Side-chain replacements in a minibinder against a Nocardiopsis family I36 peptidase inhibitor

The starting design is an 86-residue minibinder that lays its first strand alongside a strand of the target, a family I36 peptidase inhibitor from Nocardiopsis, and rests its first helix on the adjoining surface. All structures and binding effects described here are computed, not measured in a laboratory.

Target sequence: MTVLKKGLISATTAGAMLFTGTAVAAPAQAATGWDRCPHGYACLFSQPDGQGTIGIFKYGSPDLRQQGLDDNVRSVWNRAGATLALFSGYNHIGLTTTFPAYDHPSNSTDTEAGSAKVAW

Starting design: GQEISITVRPNGSYTISGSDSKTGESLTLTSKKPPSLAEITRLMRLMAQLFAPDPNEPENDPLRVPKVDDPAERARVKAERERIAQ

Binder Ile4, Ile6 and Val8 form backbone hydrogen bonds with target Lys58, Ile56 and Ile54, respectively. Along the same strand, binder Gln2 and Ile4 lie against target Tyr59, while binder Glu3, Ser5 and Thr7 meet target Pro62, Phe57 and Gln67 in turn. From the binder's helix, Leu37 reaches target Arg36 and Pro38, Ile40 reaches target Ile56, and Met44 reaches target Tyr41 and Lys58. Each candidate carries one replacement and is compared with the template, the best design up to that point.

The T7H candidate, set against the starting template, is a weaker predicted binder of the target. Binder Thr7 rests against target Gln67, whereas the histidine version cannot be placed reliably. The ring may fit poorly here, or the strand may miss the β-branched threonine, which favors an extended backbone.

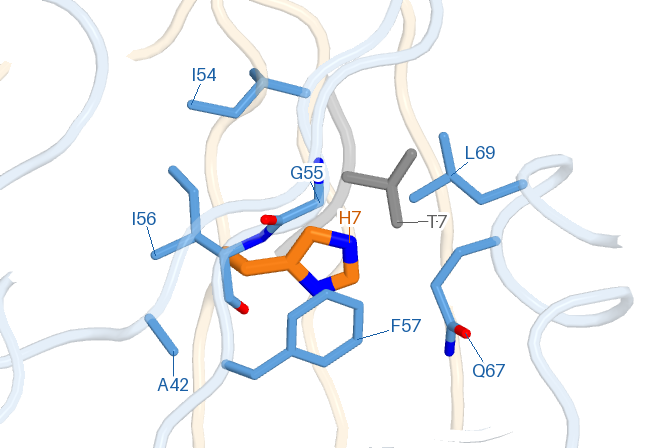
T7H overlaid on the template's pose, with the old side chain gray, the new one orange and target residues, including Phe57 and Gln67, blue. In every panel, a dashed line is a polar contact in that particular model; the text follows the consensus of the predictions, so the two can differ.

From what the model says, P10L likely diminishes binding greatly. Binder Pro10 sits in the loop after the first strand, against target Gly52 and Thr53, and no dependable arrangement emerges with leucine. Proline restricts the backbone and may hold this loop in a shape that suits the target.

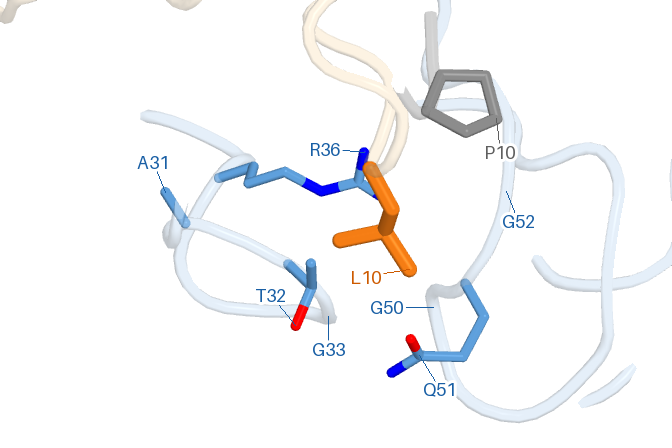
P10L overlaid on the template's pose, near target Arg36, Gln51 and Gly52.

After V8D, the binder is expected to hold the target more loosely than the template does. Binder Val8 adds side-chain packing to its backbone bond with target Ile54. The aspartate candidate's position is uncertain, but placing a carboxylate against a hydrocarbon side chain is a plausible cost.

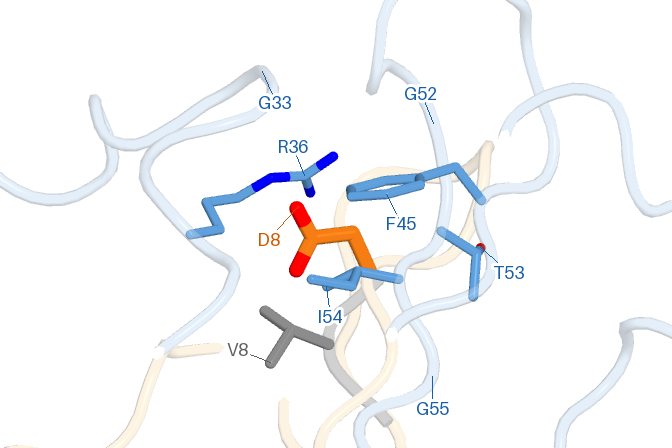
V8D superimposed on the template, with target Arg36, Phe45 and Ile54.

The I6K candidate is predicted to be a far weaker binder than the template. Binder Ile6 pairs with target Ile56 in the middle of the strand, and with lysine the model finds no convincing complex. A charge at this position probably loses water without finding a partner.

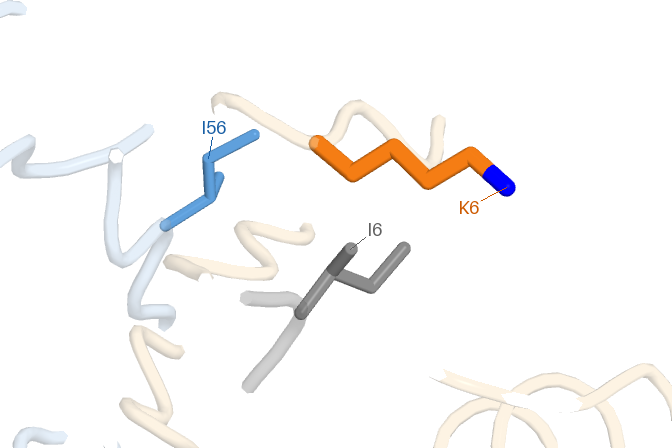
I6K overlaid on the template's pose, opposite target Ile56.

According to the model, T7A likely diminishes binding. Alanine lacks the hydroxyl and methyl branches of binder Thr7, the neighbor of target Gln67, and the candidate has no trustworthy placement. Since a larger and a smaller residue both fall short, threonine's particular shape or its preference for strands may be what counts.

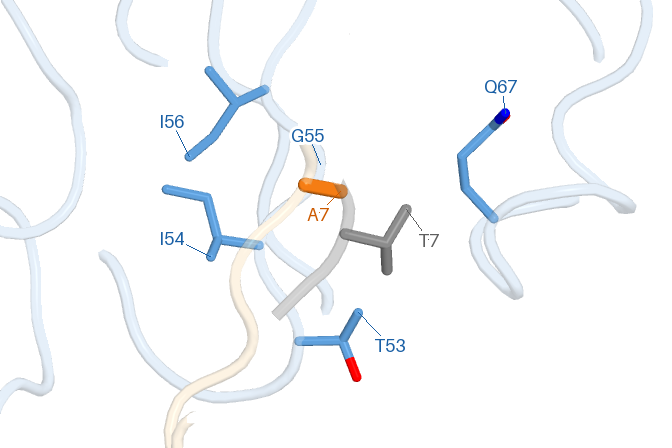
T7A superimposed on the template, near target Gly55 and Gln67.

With T41K, the binder is predicted to hold on about as tightly as the template, and the replacement is not kept. Binder Thr41, in the first helix, only grazes target Pro38 and Tyr41. Lysine leans more fully on Pro38, and a shift in pose brings binder Pro53 against target Tyr59, but these contacts yield no net benefit.

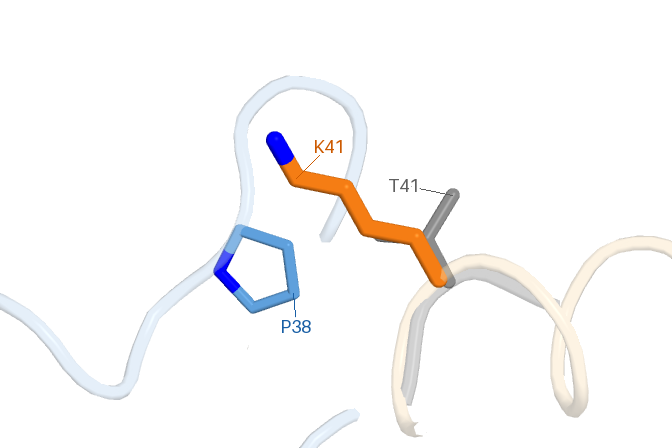
T41K beside target Pro38.

Set against the template, I40W is a much weaker binder in the prediction. Binder Ile40 extends from the helix onto target Ile56, and the tryptophan candidate cannot be positioned with confidence. Both residues are hydrophobic, so the likelier difficulty is the bulk of the indole between helix and target.

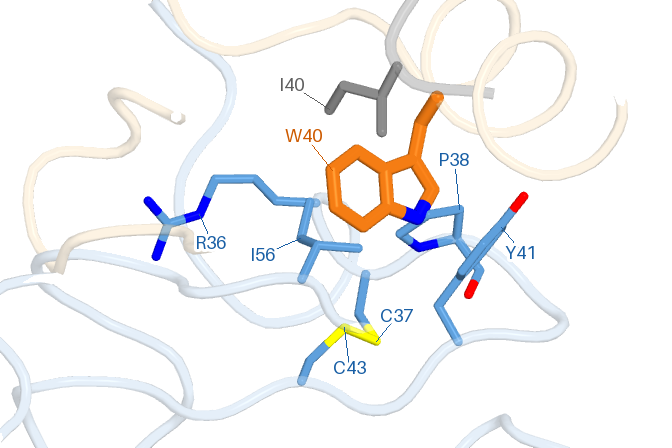
I40W overlaid on the template's pose, among target Pro38, Tyr41 and Ile56.

The model suggests that R9L has no effect on binding, so the starting design remains the template. Arginine and leucine at this binder strand position each make only glancing contact with target Thr53, which may explain the indifference to charge. The pose shifts and binder Pro53 meets target Tyr59, again without an advantage.

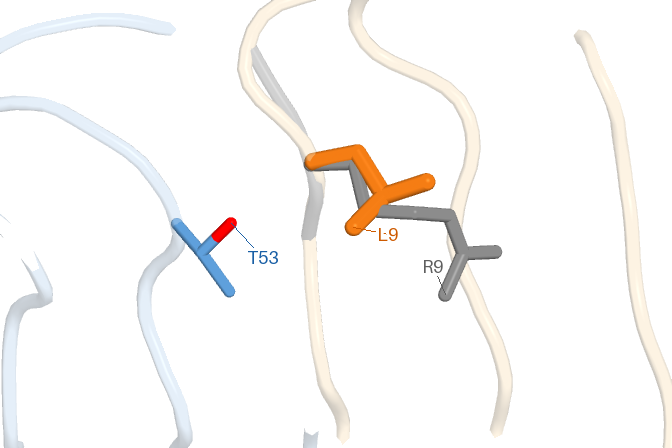
R9L beside target Thr53.

After I6L, the binder is predicted to grip the target far more tightly, and this candidate becomes the template. Binder Leu6 keeps the backbone bond to target Ile56 and now packs against that residue too. As the pose adjusts, binder Pro35 gains a backbone hydrogen bond with target Ala31, and binder Ile40 meets target Arg36. Leucine branches one carbon farther from the backbone than isoleucine, which may let the strand and the neighboring helix seat better.

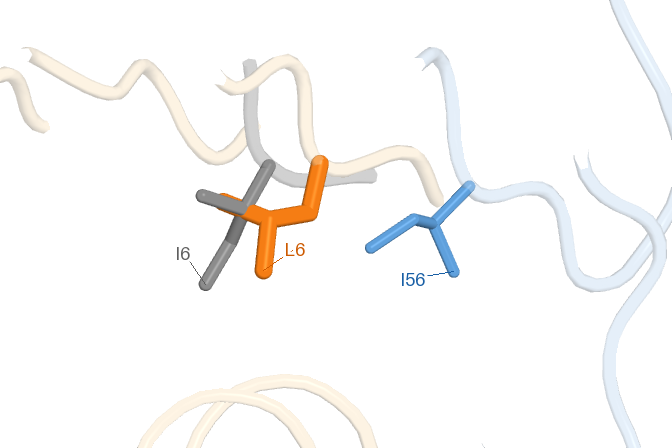
I6L at target Ile56, with the previous binder overlaid on the new pose.

The V8I candidate, set against this template, is a stronger predicted binder and is carried forward with Leu6. Binder Ile8 retains valine's backbone bond and packing with target Ile54, while a shift in pose separates binder Ile40 from target Ile56. The extra carbon may fill the space more completely, although the contacts alone do not account for the gain.

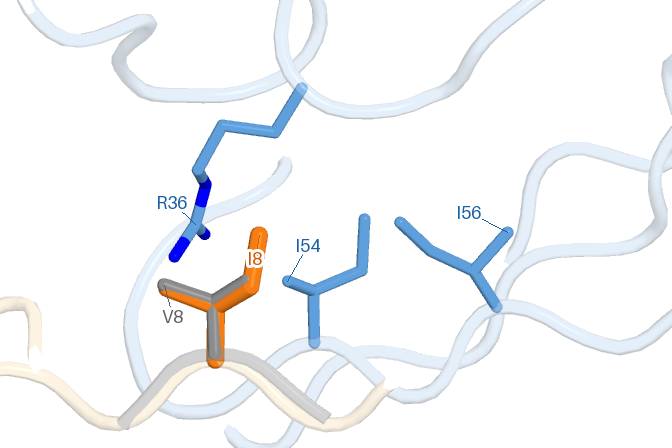
V8I with target Arg36, Ile54 and Ile56.

By the model's account, I4E likely diminishes binding sharply. Binder Glu4 still lies against target Tyr59, but the backbone bond that Ile4 makes with target Lys58 is gone, and no salt bridge replaces it. Glutamate favors strands less than isoleucine does and may loosen this end of the pairing.

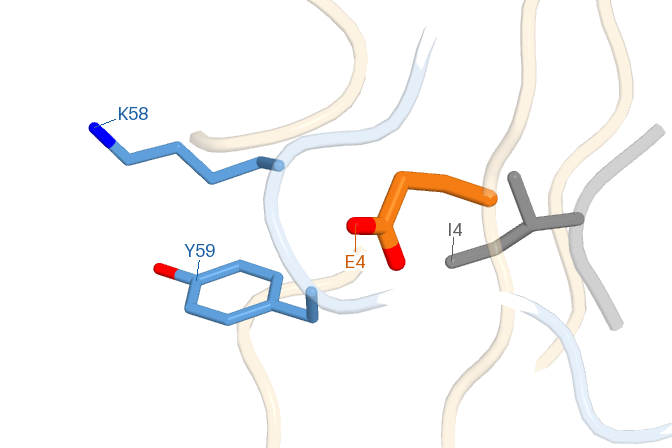
I4E near target Lys58 and Tyr59, with the template overlaid on the new pose.

After S36L, the modelled hold on the target is looser than the template's. Binder Ser36 brushes the target stretch from Ala28 to Ala31, whereas leucine skims only Ala28. The shifted binder brings its Pro34 onto target Ala30 and its Leu37 onto target Asp35, but takes its Pro53 off target Tyr59. This exchange does not clearly explain the result. Serine often caps the start of a helix, and that role may be lost here.

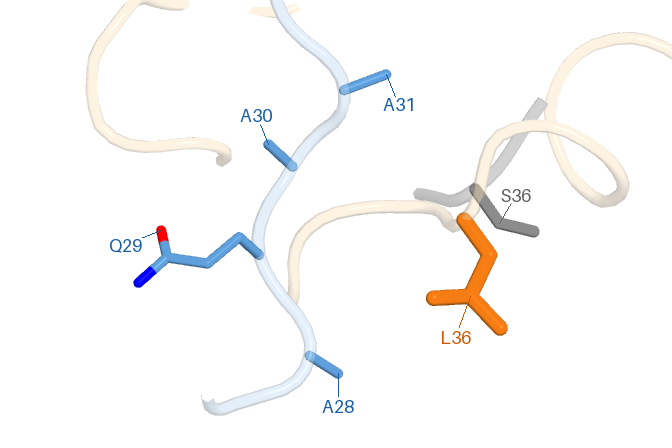
S36L alongside target Ala28, Gln29, Ala30 and Ala31.

The I84W candidate is computed to bind about as well as the template and is not adopted. Binder Ile84, in the second helix, has no lasting contact with the target, while tryptophan hydrogen-bonds to and rests on target His39. In the altered pose, binder Leu37 also meets target Asp35, and binder Val65 meets target Ala85 and Ala119. Why these additions bring no gain is unclear.

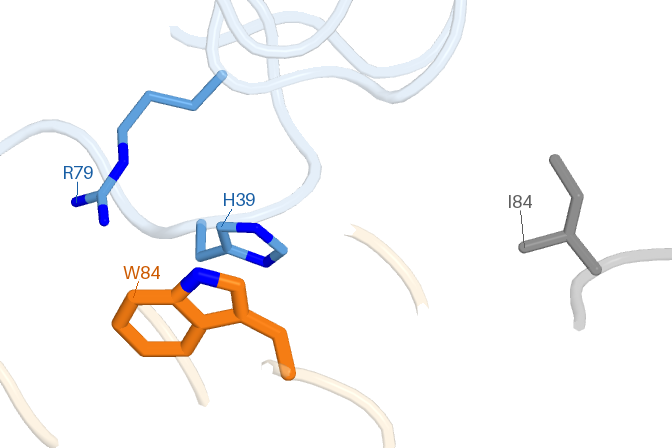
I84W near target His39 and Arg79, with the template overlaid on the new pose.

From what the model says, I8F likely causes a large loss of binding. Binder Ile8 fits against target Ile54, but phenylalanine leaves the complex without a reliable arrangement. Taken with valine and aspartate, this suggests a hydrophobic site with room for isoleucine and too little for an aromatic ring.

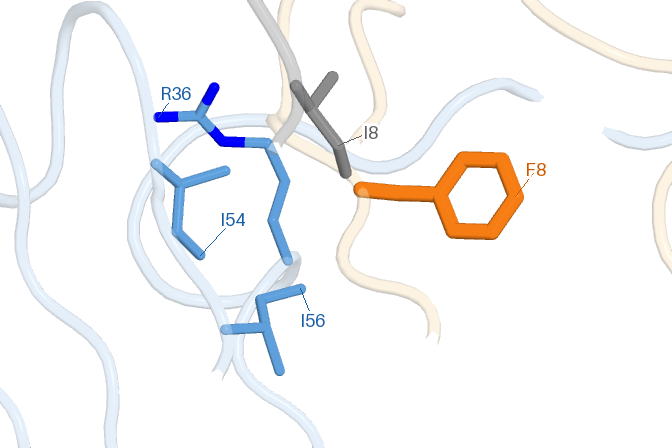
I8F superimposed on the template, with target Arg36, Ile54 and Ile56.

With P34V, the binder is expected to hold on far more loosely than the template does. Binder Pro34 touches target Ala30 only lightly, and valine makes no consistent contact in the shifted pose. So small a contact hardly explains the loss. Proline may instead shape the loop that presents binder Pro35 to target Ala31.

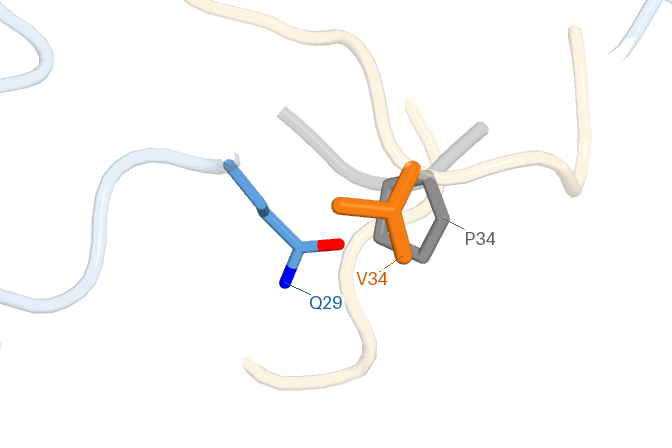
P34V near target Gln29, with the template overlaid on the new pose.

Compared with the template, L37D is a far weaker predicted binder. Binder Leu37 covers target Pro38, whereas aspartate, with the pose displaced, only skirts target Asp35 and Arg36. The loss of nonpolar packing on the proline ring is the probable cause, perhaps compounded by the like charge of Asp35.

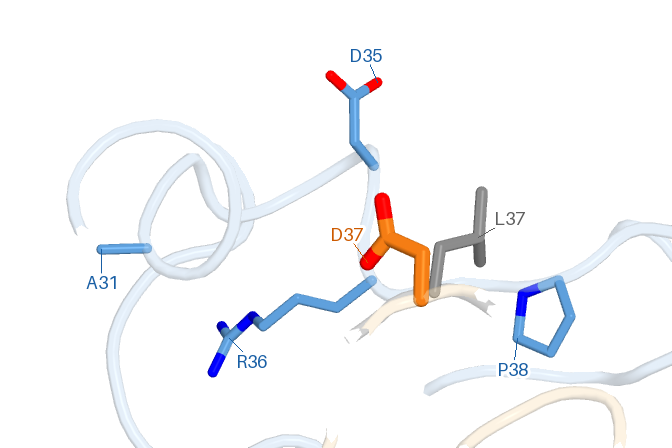
L37D among target Ala31, Asp35, Arg36 and Pro38.

The model indicates that I84L likely leaves binding unchanged, and the template keeps its isoleucine. The pose shifts, and binder Leu84 makes faint contact with target Arg65 where Ile84 has no regular partner. As with tryptophan, the result suggests that this position contributes little.

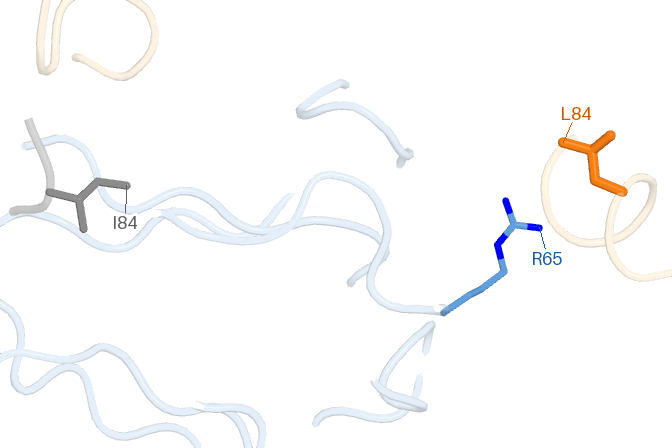
I84L near target Arg65, with the template overlaid on the new pose.

After A48E, the binder is predicted to hold the target more tightly than the template does, and the replacement is kept. Binder Ala48, in the first helix, makes no sustained contact. The longer glutamate forms a salt bridge with target Lys58 and a hydrogen bond with target Tyr41, and lies against both. The gain probably comes from giving the carboxylate an opposite charge and a donor within reach.

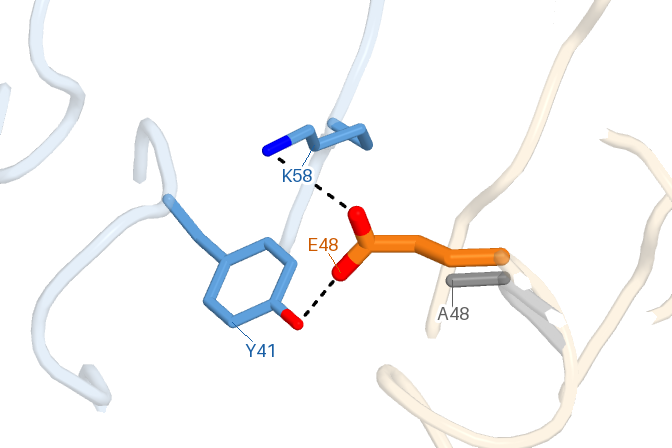
A48E with target Tyr41 and Lys58.

The best design of the series is I6L/V8I/A48E. It has a confidently modelled interface and is predicted to bind far better than the starting design.

Final design: GQEISLTIRPNGSYTISGSDSKTGESLTLTSKKPPSLAEITRLMRLMEQLFAPDPNEPENDPLRVPKVDDPAERARVKAERERIAQ

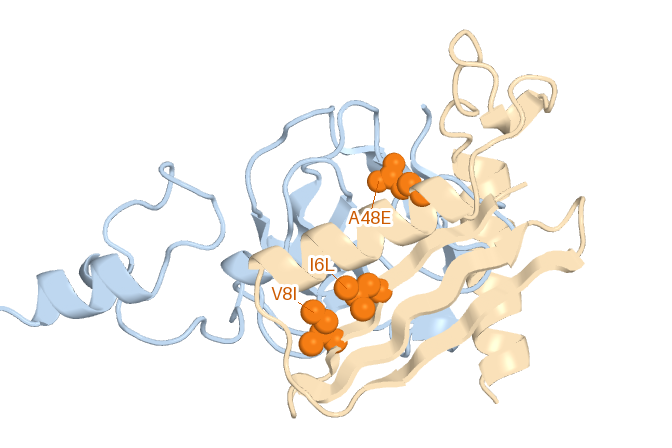
The final complex, with the target pale blue, the binder pale orange and the I6L/V8I/A48E side chains as orange spheres.

The predictions favor a binder that pairs its strand positions 4, 6 and 8 with the backbone of target Lys58, Ile56 and Ile54 and carries aliphatic side chains there. Shape matters within that class: the preferred residues among those tried are isoleucine at 4, leucine at 6 and isoleucine at 8, with threonine at 7. Binder Pro10 and Pro34 are best retained, probably for the loop shapes they impose. On the binder's first helix, Leu37, Ile40 and Met44 supply medium-sized nonpolar groups for the surface around target Pro38, Tyr41 and Ile56, and Glu48 supplies an acid for target Lys58 and Tyr41.

The predictions disfavor the charges tried at binder positions 4, 6, 8 and 37, aromatic bulk at 8 and 40, and leucine in place of Ser36. The replacements at binder positions 9, 41 and 84 make little difference even when they add contacts. Modelled binding to this target depends most on close nonpolar fit along the paired strand and adjacent helix, and added charge helps where it has a specific partner.